# Residue replacements in a minibinder against 2-isopropylmalate synthase

The target is 2-isopropylmalate synthase from Actinomycetota.

Target sequence: MSETLTLTLEPRGPAGAFVLSDEQVAAVGGGRKAFPVRVTVNGVTLPLRLARMGGENMIGLARAAREQAGVTIGAAYEVNIAAEDGFRAVEVPDDLAAALATDDKARTTFEAMAYSHRKEFVRWITEAKREATRTQRVAKTLEMLNSGEHR

Starting minibinder: MTEEEKEKERKKLEFEAYYILNEAQNTGSKKDKKKADKQFEKLKDYKGDIFDFFKEWVAELNQ

Predicted structure:
Amino acid sequence: MSETLTLTLEPRGPAGAFVLSDEQVAAVGGGRKAFPVRVTVNGVTLPLRLARMGGENMIGLARAAREQAGVTIGAAYEVNIAAEDGFRAVEVPDDLAAALATDDKARTTFEAMAYSHRKEFVRWITEAKREATRTQRVAKTLEMLNSGEHR
Amino acid sequence: MTEEEKEKERKKLEFEAYYILNEAQNTGSKKDKKKADKQFEKLKDYKGDIFDFFKEWVAELNQ
């Protein structure tokens, strides 16, 4: 889910943060409390991290992020916030999920992998038109995960 | 250190790590990534959900 909000870039420590209510975090993250986000402000999309810091839900913008987006601490902006799809948006098909459940090493490697790599394995498996080909791709995926390879 | 003092130090280190990793992510420079690695090392004695969050983040920075 994404949310468009009007937020002030609040001073926090040596930098700035957009501060979200618990309801706003739930709307973006669906129950997660610390997760990567894509934030669009002034037409610039930034890869940032939402986390609970000092009792507040923050998306912090350090100097480089503030310079890239051209934002100033203390000013208000229209901000679009979307959860990075690394853990939720990659729907693991039942056959891959079953295979991973039987191979802890492969499962651990897959779960530690960046979103784009997980998505590519799933895409490759699901685009197979024949069942035999799909079964072979699931097996190859586990082989590659156990050897530390990526697609 | 008292438990209260340990908790304050942990929160300070977490806040510092948050912005240092944030900077490293946005600049992409080797200098900033090394700074992020050093800052994360300070958290190694503080286990929990926030530690796992930083661990995943550092792993991504070094890919």

Every structure and outcome here reflects a computed view of the interface, not a laboratory measurement.

## Y19M and E56R

The Y19M/E56R mutant is predicted to preserve affinity, and the starting design remains the incumbent, the best design so far. In binder helix 1, Tyr19 lies against target Ala15, Met58, Gly60 and Ala62 and hydrogen-bonds to the Gly16 backbone. Methionine keeps only the alanine contacts. Position 56, in helix 3, has no stable target contact as either glutamate or arginine.

Elsewhere, binder Phe53 leaves target Ala51, while binder Gln25 gains a hydrogen bond to target Arg49 and binder Ile50 meets target Met53. These gains may offset the losses, although the effects of the replacements cannot be separated.

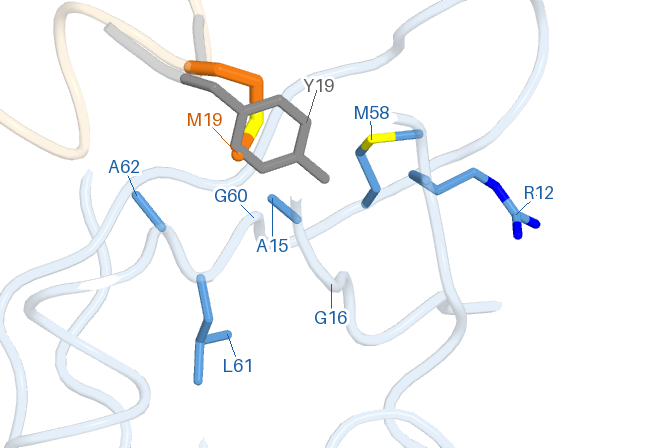
Y19M, with the old side chain in gray, the new one in orange and target residues, including Ala15, Gly16, Met58 and Ala62, in blue. The close-ups each come from a single predicted structure, whose polar contacts are dashed; the text goes by what most predictions agree on, which may be fewer bonds.

## Q25N and T27I

With Q25N and T27I, the modelled complex seems far more loosely bound, and the pair is discarded. In the incumbent's helix 1, Gln25 hydrogen-bonds to the backbone of target Pro47, and Thr27 only grazes target Ala64. The mutant cannot be placed reliably on the target. The shorter amide might fall short of Pro47, or isoleucine might be poorly tolerated at the interface edge, but neither replacement can be singled out.

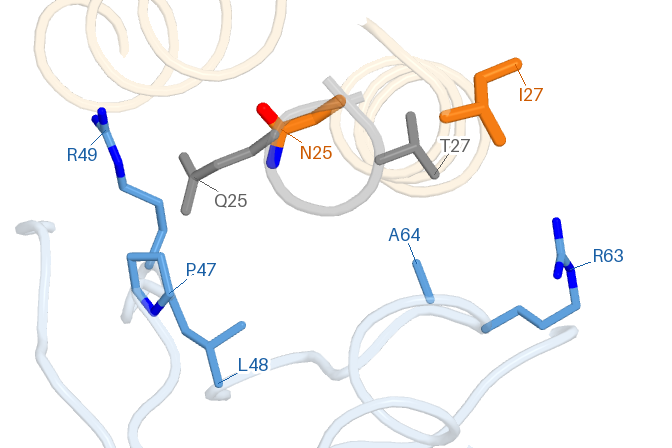
Q25N and T27I laid onto the incumbent's pose, near target Pro47, Arg49 and Ala64.

## Y18L

Y18L amounts to a large downgrade in predicted binding and is not kept. Binder Tyr18, in helix 1, rests against target Arg49, Ala51, Met53, Met58 and Gly60 and hydrogen-bonds to the backbones of Arg49, Met58 and Gly60. No dependable binding mode emerges with leucine. It is hydrophobic but lacks the flat ring and distal hydroxyl, which suggests that nonpolar bulk alone does not satisfy these target strands.

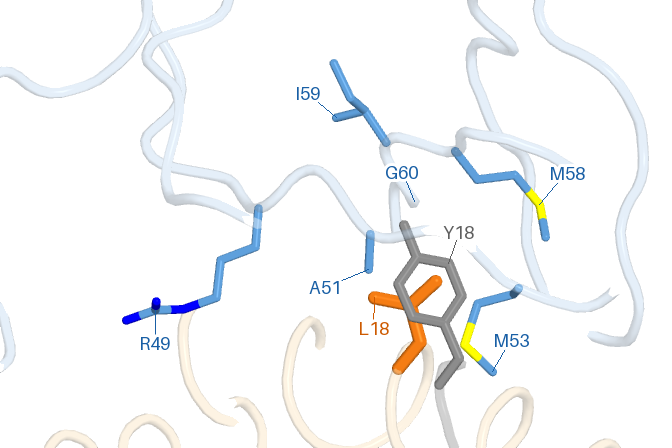
Y18L beside target Arg49, Ala51, Met53, Met58 and Gly60.

## Q63N

The prediction classes Q63N as affinity-preserving, so the incumbent stands. Gln63, in the binder's C-terminal loop, just brushes target Ala114, and the shorter asparagine makes no persistent contact. Binder Tyr18 also loses its hydrogen bond to the target Met58 backbone. Neither contact appears essential.

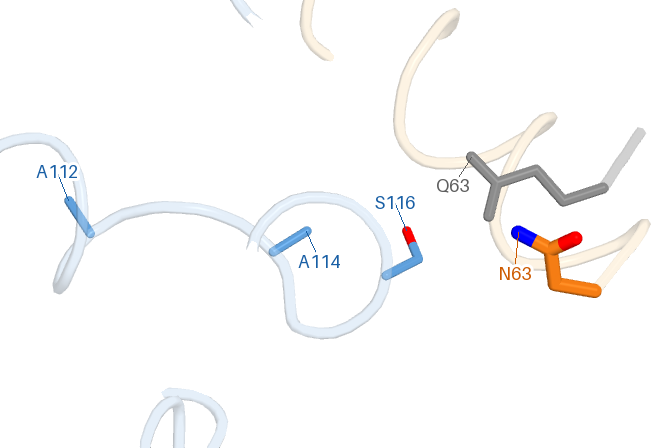
Q63N near target Ala112, Ala114 and Ser116.

## Q25H

With Q25H, the computed complex seems about as tightly bound, and the replacement is not adopted. Binder His25 gives up the glutamine's hydrogen bond to the target Pro47 backbone and instead leans on Pro47 and Leu48.

New packing joins binder Phe15, Tyr19 and Asn22 to target Gly54, Gly16 and Leu48, respectively. Meanwhile, binder Phe15 and Tyr18 stop packing against target Arg12 and Arg49, respectively, and the binder Asn26 backbone loses its hydrogen bond to target Gln68. The exchange is plausibly an even one.

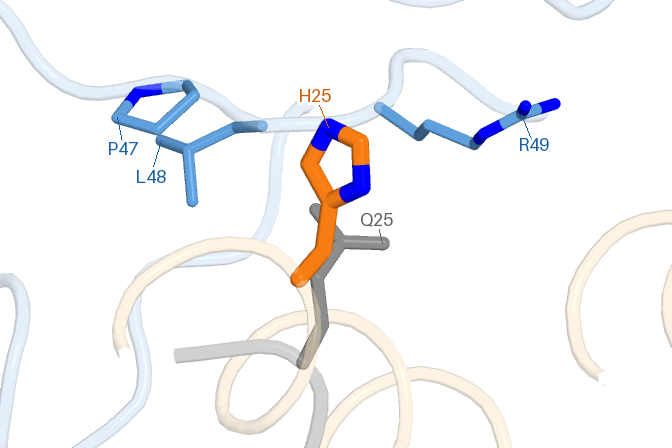
Q25H beside target Pro47, Leu48 and Arg49.

## E23M

E23M is a downgrade to expected binding and is dropped. Binder Glu23, in helix 1, contacts target Ala62, hydrogen-bonds to the backbones of Arg63 and Ala64, and forms a salt bridge with Arg63. This is the start of a target helix, where exposed backbone amides typically welcome a carboxylate. Methionine cannot provide such a cap, which may explain why the mutant's placement is uncertain.

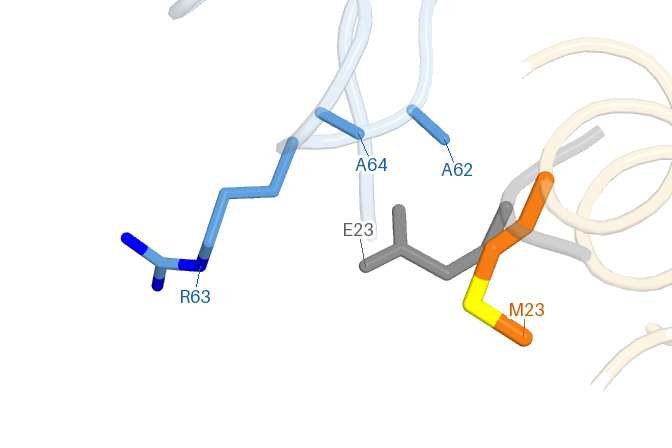
E23M next to target Ala62, Arg63 and Ala64.

## Y18S

Mutant Y18S is predicted to lower affinity sharply, and binder Tyr18 stays. The model finds no convincing arrangement for the complex. Serine retains a hydroxyl but is probably too short to reach the backbone of target Arg49 or Gly60, and it offers little surface to Met58. Together with Y18L, this suggests that the site needs ring packing and a far-reaching polar group in one side chain.

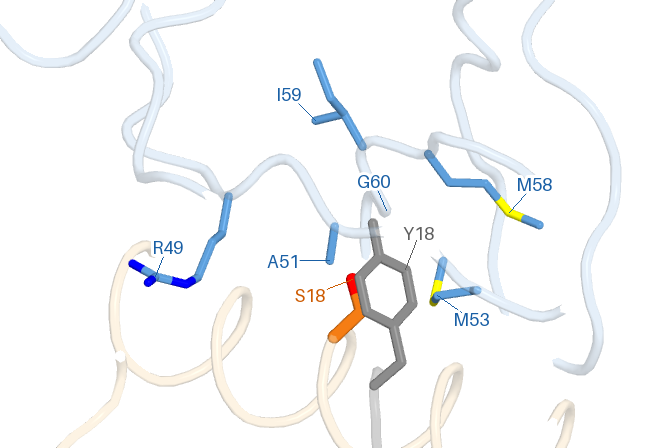
Y18S with target Arg49, Met53, Met58 and Gly60.

## F15Y and N26Q

With F15Y and N26Q, the modelled complex seems more tightly bound, and this mutant becomes the incumbent. Both positions are in binder helix 1. Tyr15 keeps the phenylalanine's packing against target Gly13, Met53 and Met58 but not Arg12. Binder Gln26 still lies against target Ala64 and Ala65, without the earlier backbone hydrogen bond to Gln68.

Binder Tyr18 also sheds its packing against target Arg49 and Met53 and its hydrogen bond to the Met58 backbone. These losses do not explain the improvement, and the credit belongs to the pair.

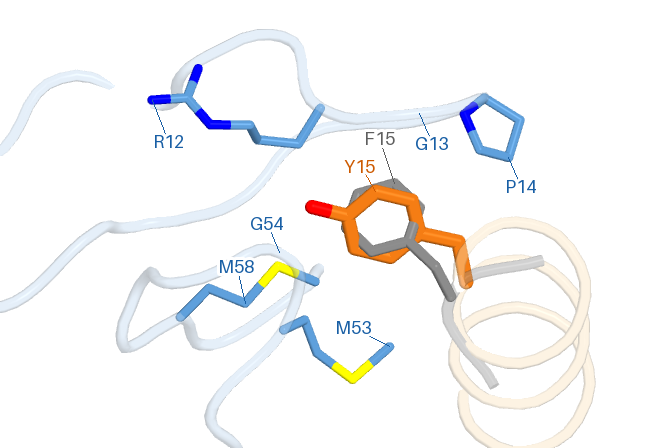
F15Y among target Arg12, Gly13, Met53 and Met58.

## T27Y

T27Y represents a large downgrade in computed binding and is rejected. Binder Thr27 scarcely reaches target Ala64, whereas tyrosine packs against it, and binder Tyr18 regains target Met53. However, binder Asn22 loses its packing against target Ala62 and its hydrogen bond to that residue's backbone. Binder Glu23 likewise loses its bond to the target Arg63 backbone.

The large ring may displace helix 1 from these polar contacts. Poor tolerance of bulk at position 27 would also fit the Q25N/T27I result.

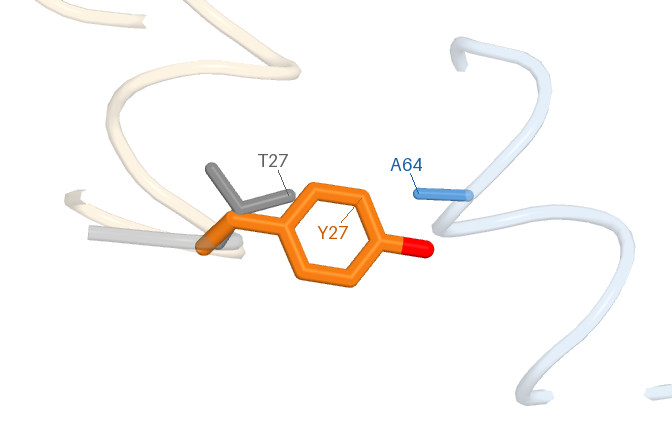
T27Y near target Ala64, with the old binder laid onto the new pose.

## Q25D

Q25D is predicted to be affinity-preserving, leaving the incumbent in place. Binder Asp25 exchanges the hydrogen bond to the target Pro47 backbone for salt bridges with Arg49 and Arg88, and binder Tyr18 picks up target Met53. A negative charge complements these arginines, but the benefit may be cancelled by the lost bond and the cost of stripping water from a short, charged side chain.

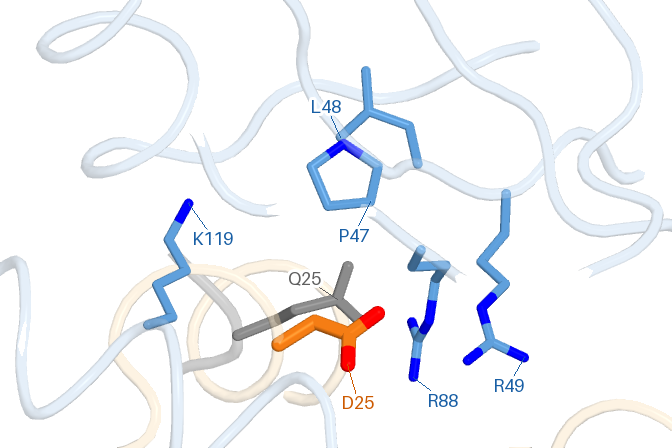
Q25D with target Pro47, Arg49 and Arg88.

## Y18E

With Y18E, the predicted complex seems much more loosely bound, and the incumbent is retained. At this stage, binder Tyr18 hydrogen-bonds to the backbones of target Arg49 and Gly60 and sits against Met58 and Gly60. The glutamate mutant has no well-defined position on the target. A carboxylate cannot donate a hydrogen bond as tyrosine does, and it probably substitutes poorly for a ring on this partly nonpolar surface.

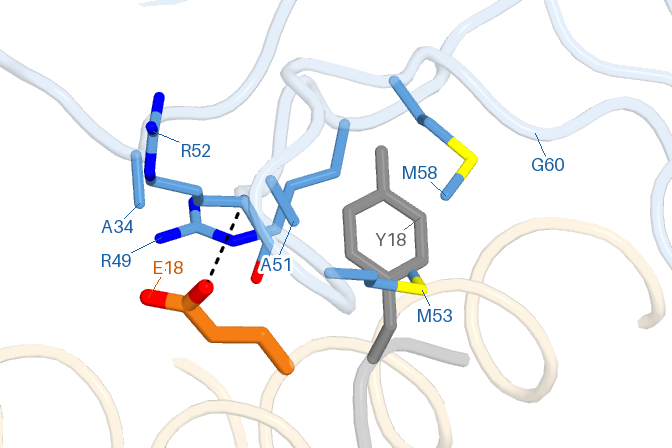
Y18E among target Arg49, Ala51, Met58 and Gly60.

## Q25E

Q25E counts as an upgrade to predicted binding and joins F15Y and N26Q in the incumbent. Binder Glu25 trades the bond to the target Pro47 backbone for salt bridges with Arg49 and Arg88. Binder Tyr18 regains target Met53, and the binder Gln63 backbone gains a hydrogen bond to target His117, while binder Glu60 loses a salt bridge with target Arg88.

Aspartate reaches the same arginines without a net benefit, so charge alone is an insufficient explanation. Glutamate's extra methylene may allow better geometry, and its greater helix propensity may also help.

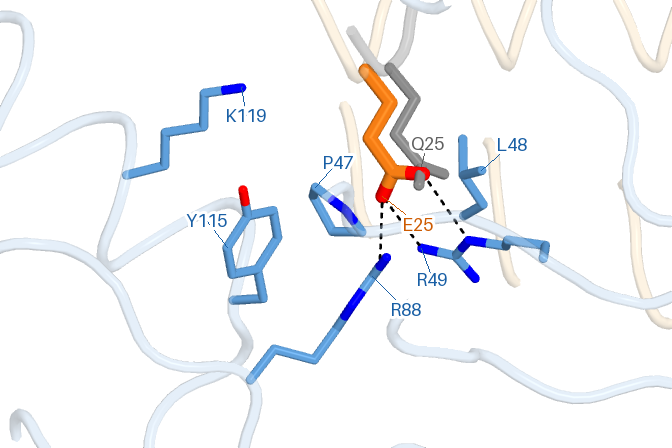
Q25E with target Pro47, Arg49, Arg88 and Lys119.

## Q63N in the Glu25 background

In this background, Q63N is again computed to preserve affinity and is not carried forward. The binder's terminal residue swaps a backbone hydrogen bond to target His117 for one to the Ala114 backbone. Both use the binder's main chain, which may be why side-chain length matters little.

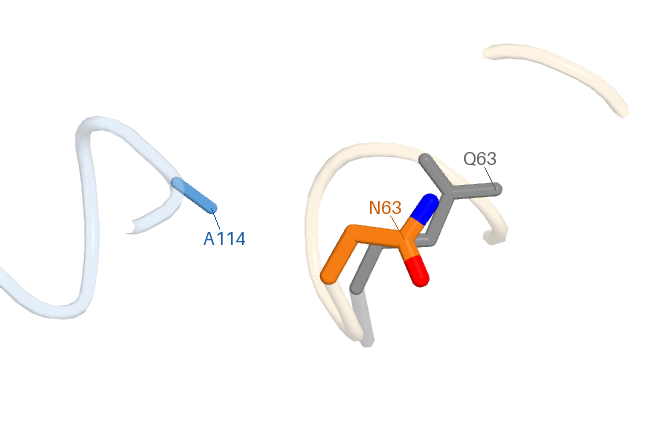
Q63N near target Ala114, with the old binder laid onto the new pose.

## F53M

With F53M, the modelled complex seems more loosely bound, so the phenylalanine stays. Binder Phe53, in helix 3, spans target Ala34, Arg49 and Ala51, whereas methionine at this position retains only Ala51. A narrow, flexible chain apparently covers this patch less well than a broad ring.

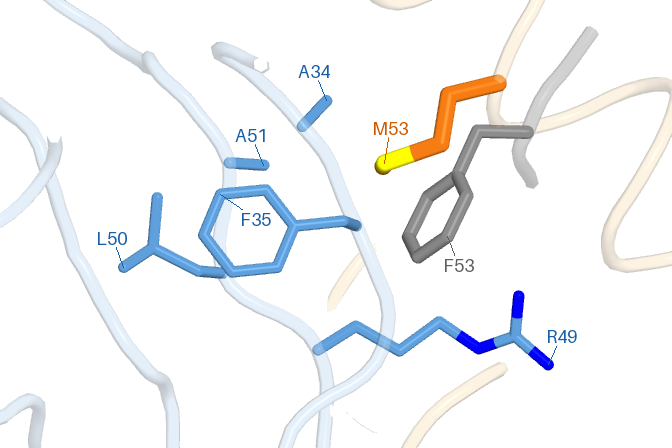
F53M beside target Ala34, Arg49 and Ala51.

## F53P

F53P is a severe downgrade to expected binding and is set aside. Of the target residues under binder Phe53, proline touches only Ala34. The losses extend to helix 1, where binder Tyr19 leaves target Met58 and binder Asn22 loses its packing and hydrogen bond with target Ala62. Besides removing the ring, proline may distort helix 3 and change how the whole binder sits.

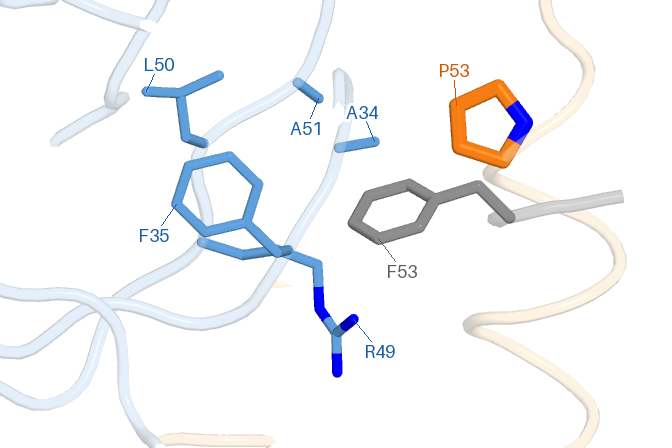
F53P beside target Ala34, Phe35, Arg49 and Ala51.

## W57Y

Mutant W57Y is predicted to be strongly affinity-lowering and is not retained. Binder Trp57, in helix 3, lies against target Arg49, but tyrosine makes no lasting target contact. As with F53P, binder Tyr19 loses target Met58 and binder Asn22 loses target Ala62.

New hydrogen bonds from binder Tyr18, Asn22 and Gln26 to the backbones of target Met58, Arg49 and Ala65, respectively, do not compensate. The larger indole probably suits the arginine better and helps set the binder's orientation.

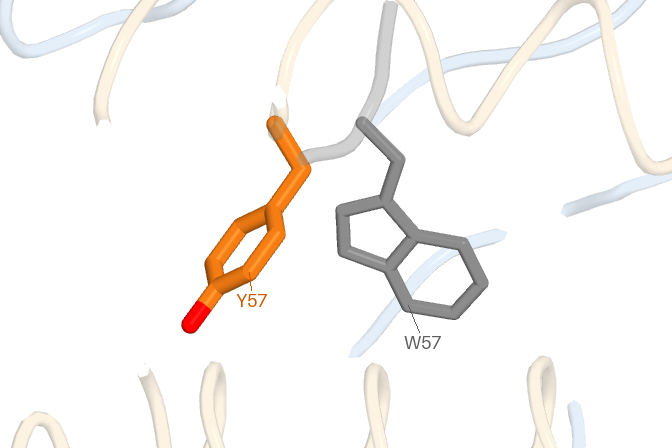
W57Y, with the old binder laid onto the new pose and no target residue close enough to be drawn.

## I50N

With I50N, the computed complex seems more tightly bound, and the mutant becomes the incumbent. Binder Ile50, in helix 3, makes a nonpolar contact with target Met53. Asparagine instead hydrogen-bonds to the backbone of target Arg52, and binder Tyr18 loses its contact with target Met53. Pairing an amide with the strand backbone appears to be worth more than the packing given up.

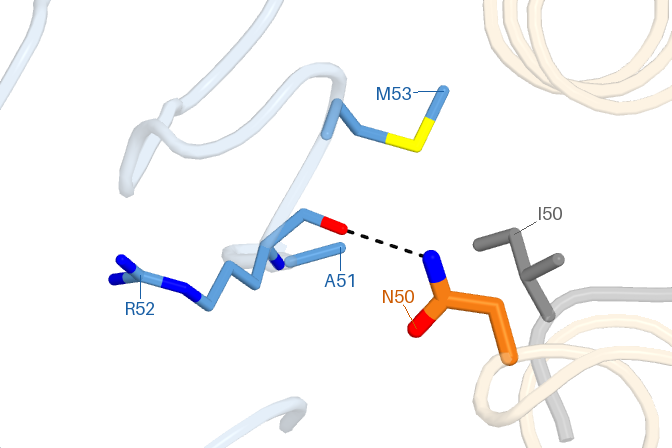
I50N with target Ala51, Arg52 and Met53.

## F15Y, Q25E, N26Q and I50N combined

The best design overall carries these four replacements. Its interface is modelled with confidence, and it is predicted to bind far better than the starting design.

Final sequence: MTEEEKEKERKKLEYEAYYILNEAEQTGSKKDKKKADKQFEKLKDYKGDNFDFFKEWVAELNQ

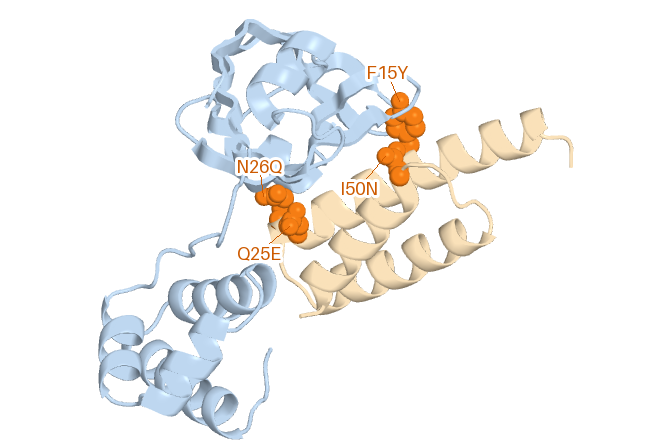
The whole final complex, with the target in pale blue, the binder in pale orange and side chains that differ from the start as orange spheres.

## What the predictions favor against this target

In binder helix 1, the predictions favor tyrosine at position 18, where it both packs against the target strands and hydrogen-bonds to the backbones of Arg49 and Gly60. They also favor glutamate at 23, capping the target helix at Arg63 and Ala64, and glutamate at 25, facing target Arg49 and Arg88. Binder Tyr15 and Gln26 are supported only as a pair. Binder Asn22 is never replaced, but its hold on target Ala62 disappears in several of the poorest mutants and seems worth preserving.

In helix 3, the preference is for broad aromatic side chains, Phe53 and Trp57, around target Arg49, and for asparagine at binder position 50 to meet the target Arg52 backbone.

The binder's C-terminal residue accepts either amide, and Tyr19, despite its extensive contacts, can give way to methionine, at least alongside E56R. The predictions argue against leucine, serine or glutamate at binder position 18, loss of the carboxylate at 23, added bulk at 27, methionine or proline at 53, and the smaller tyrosine ring at 57.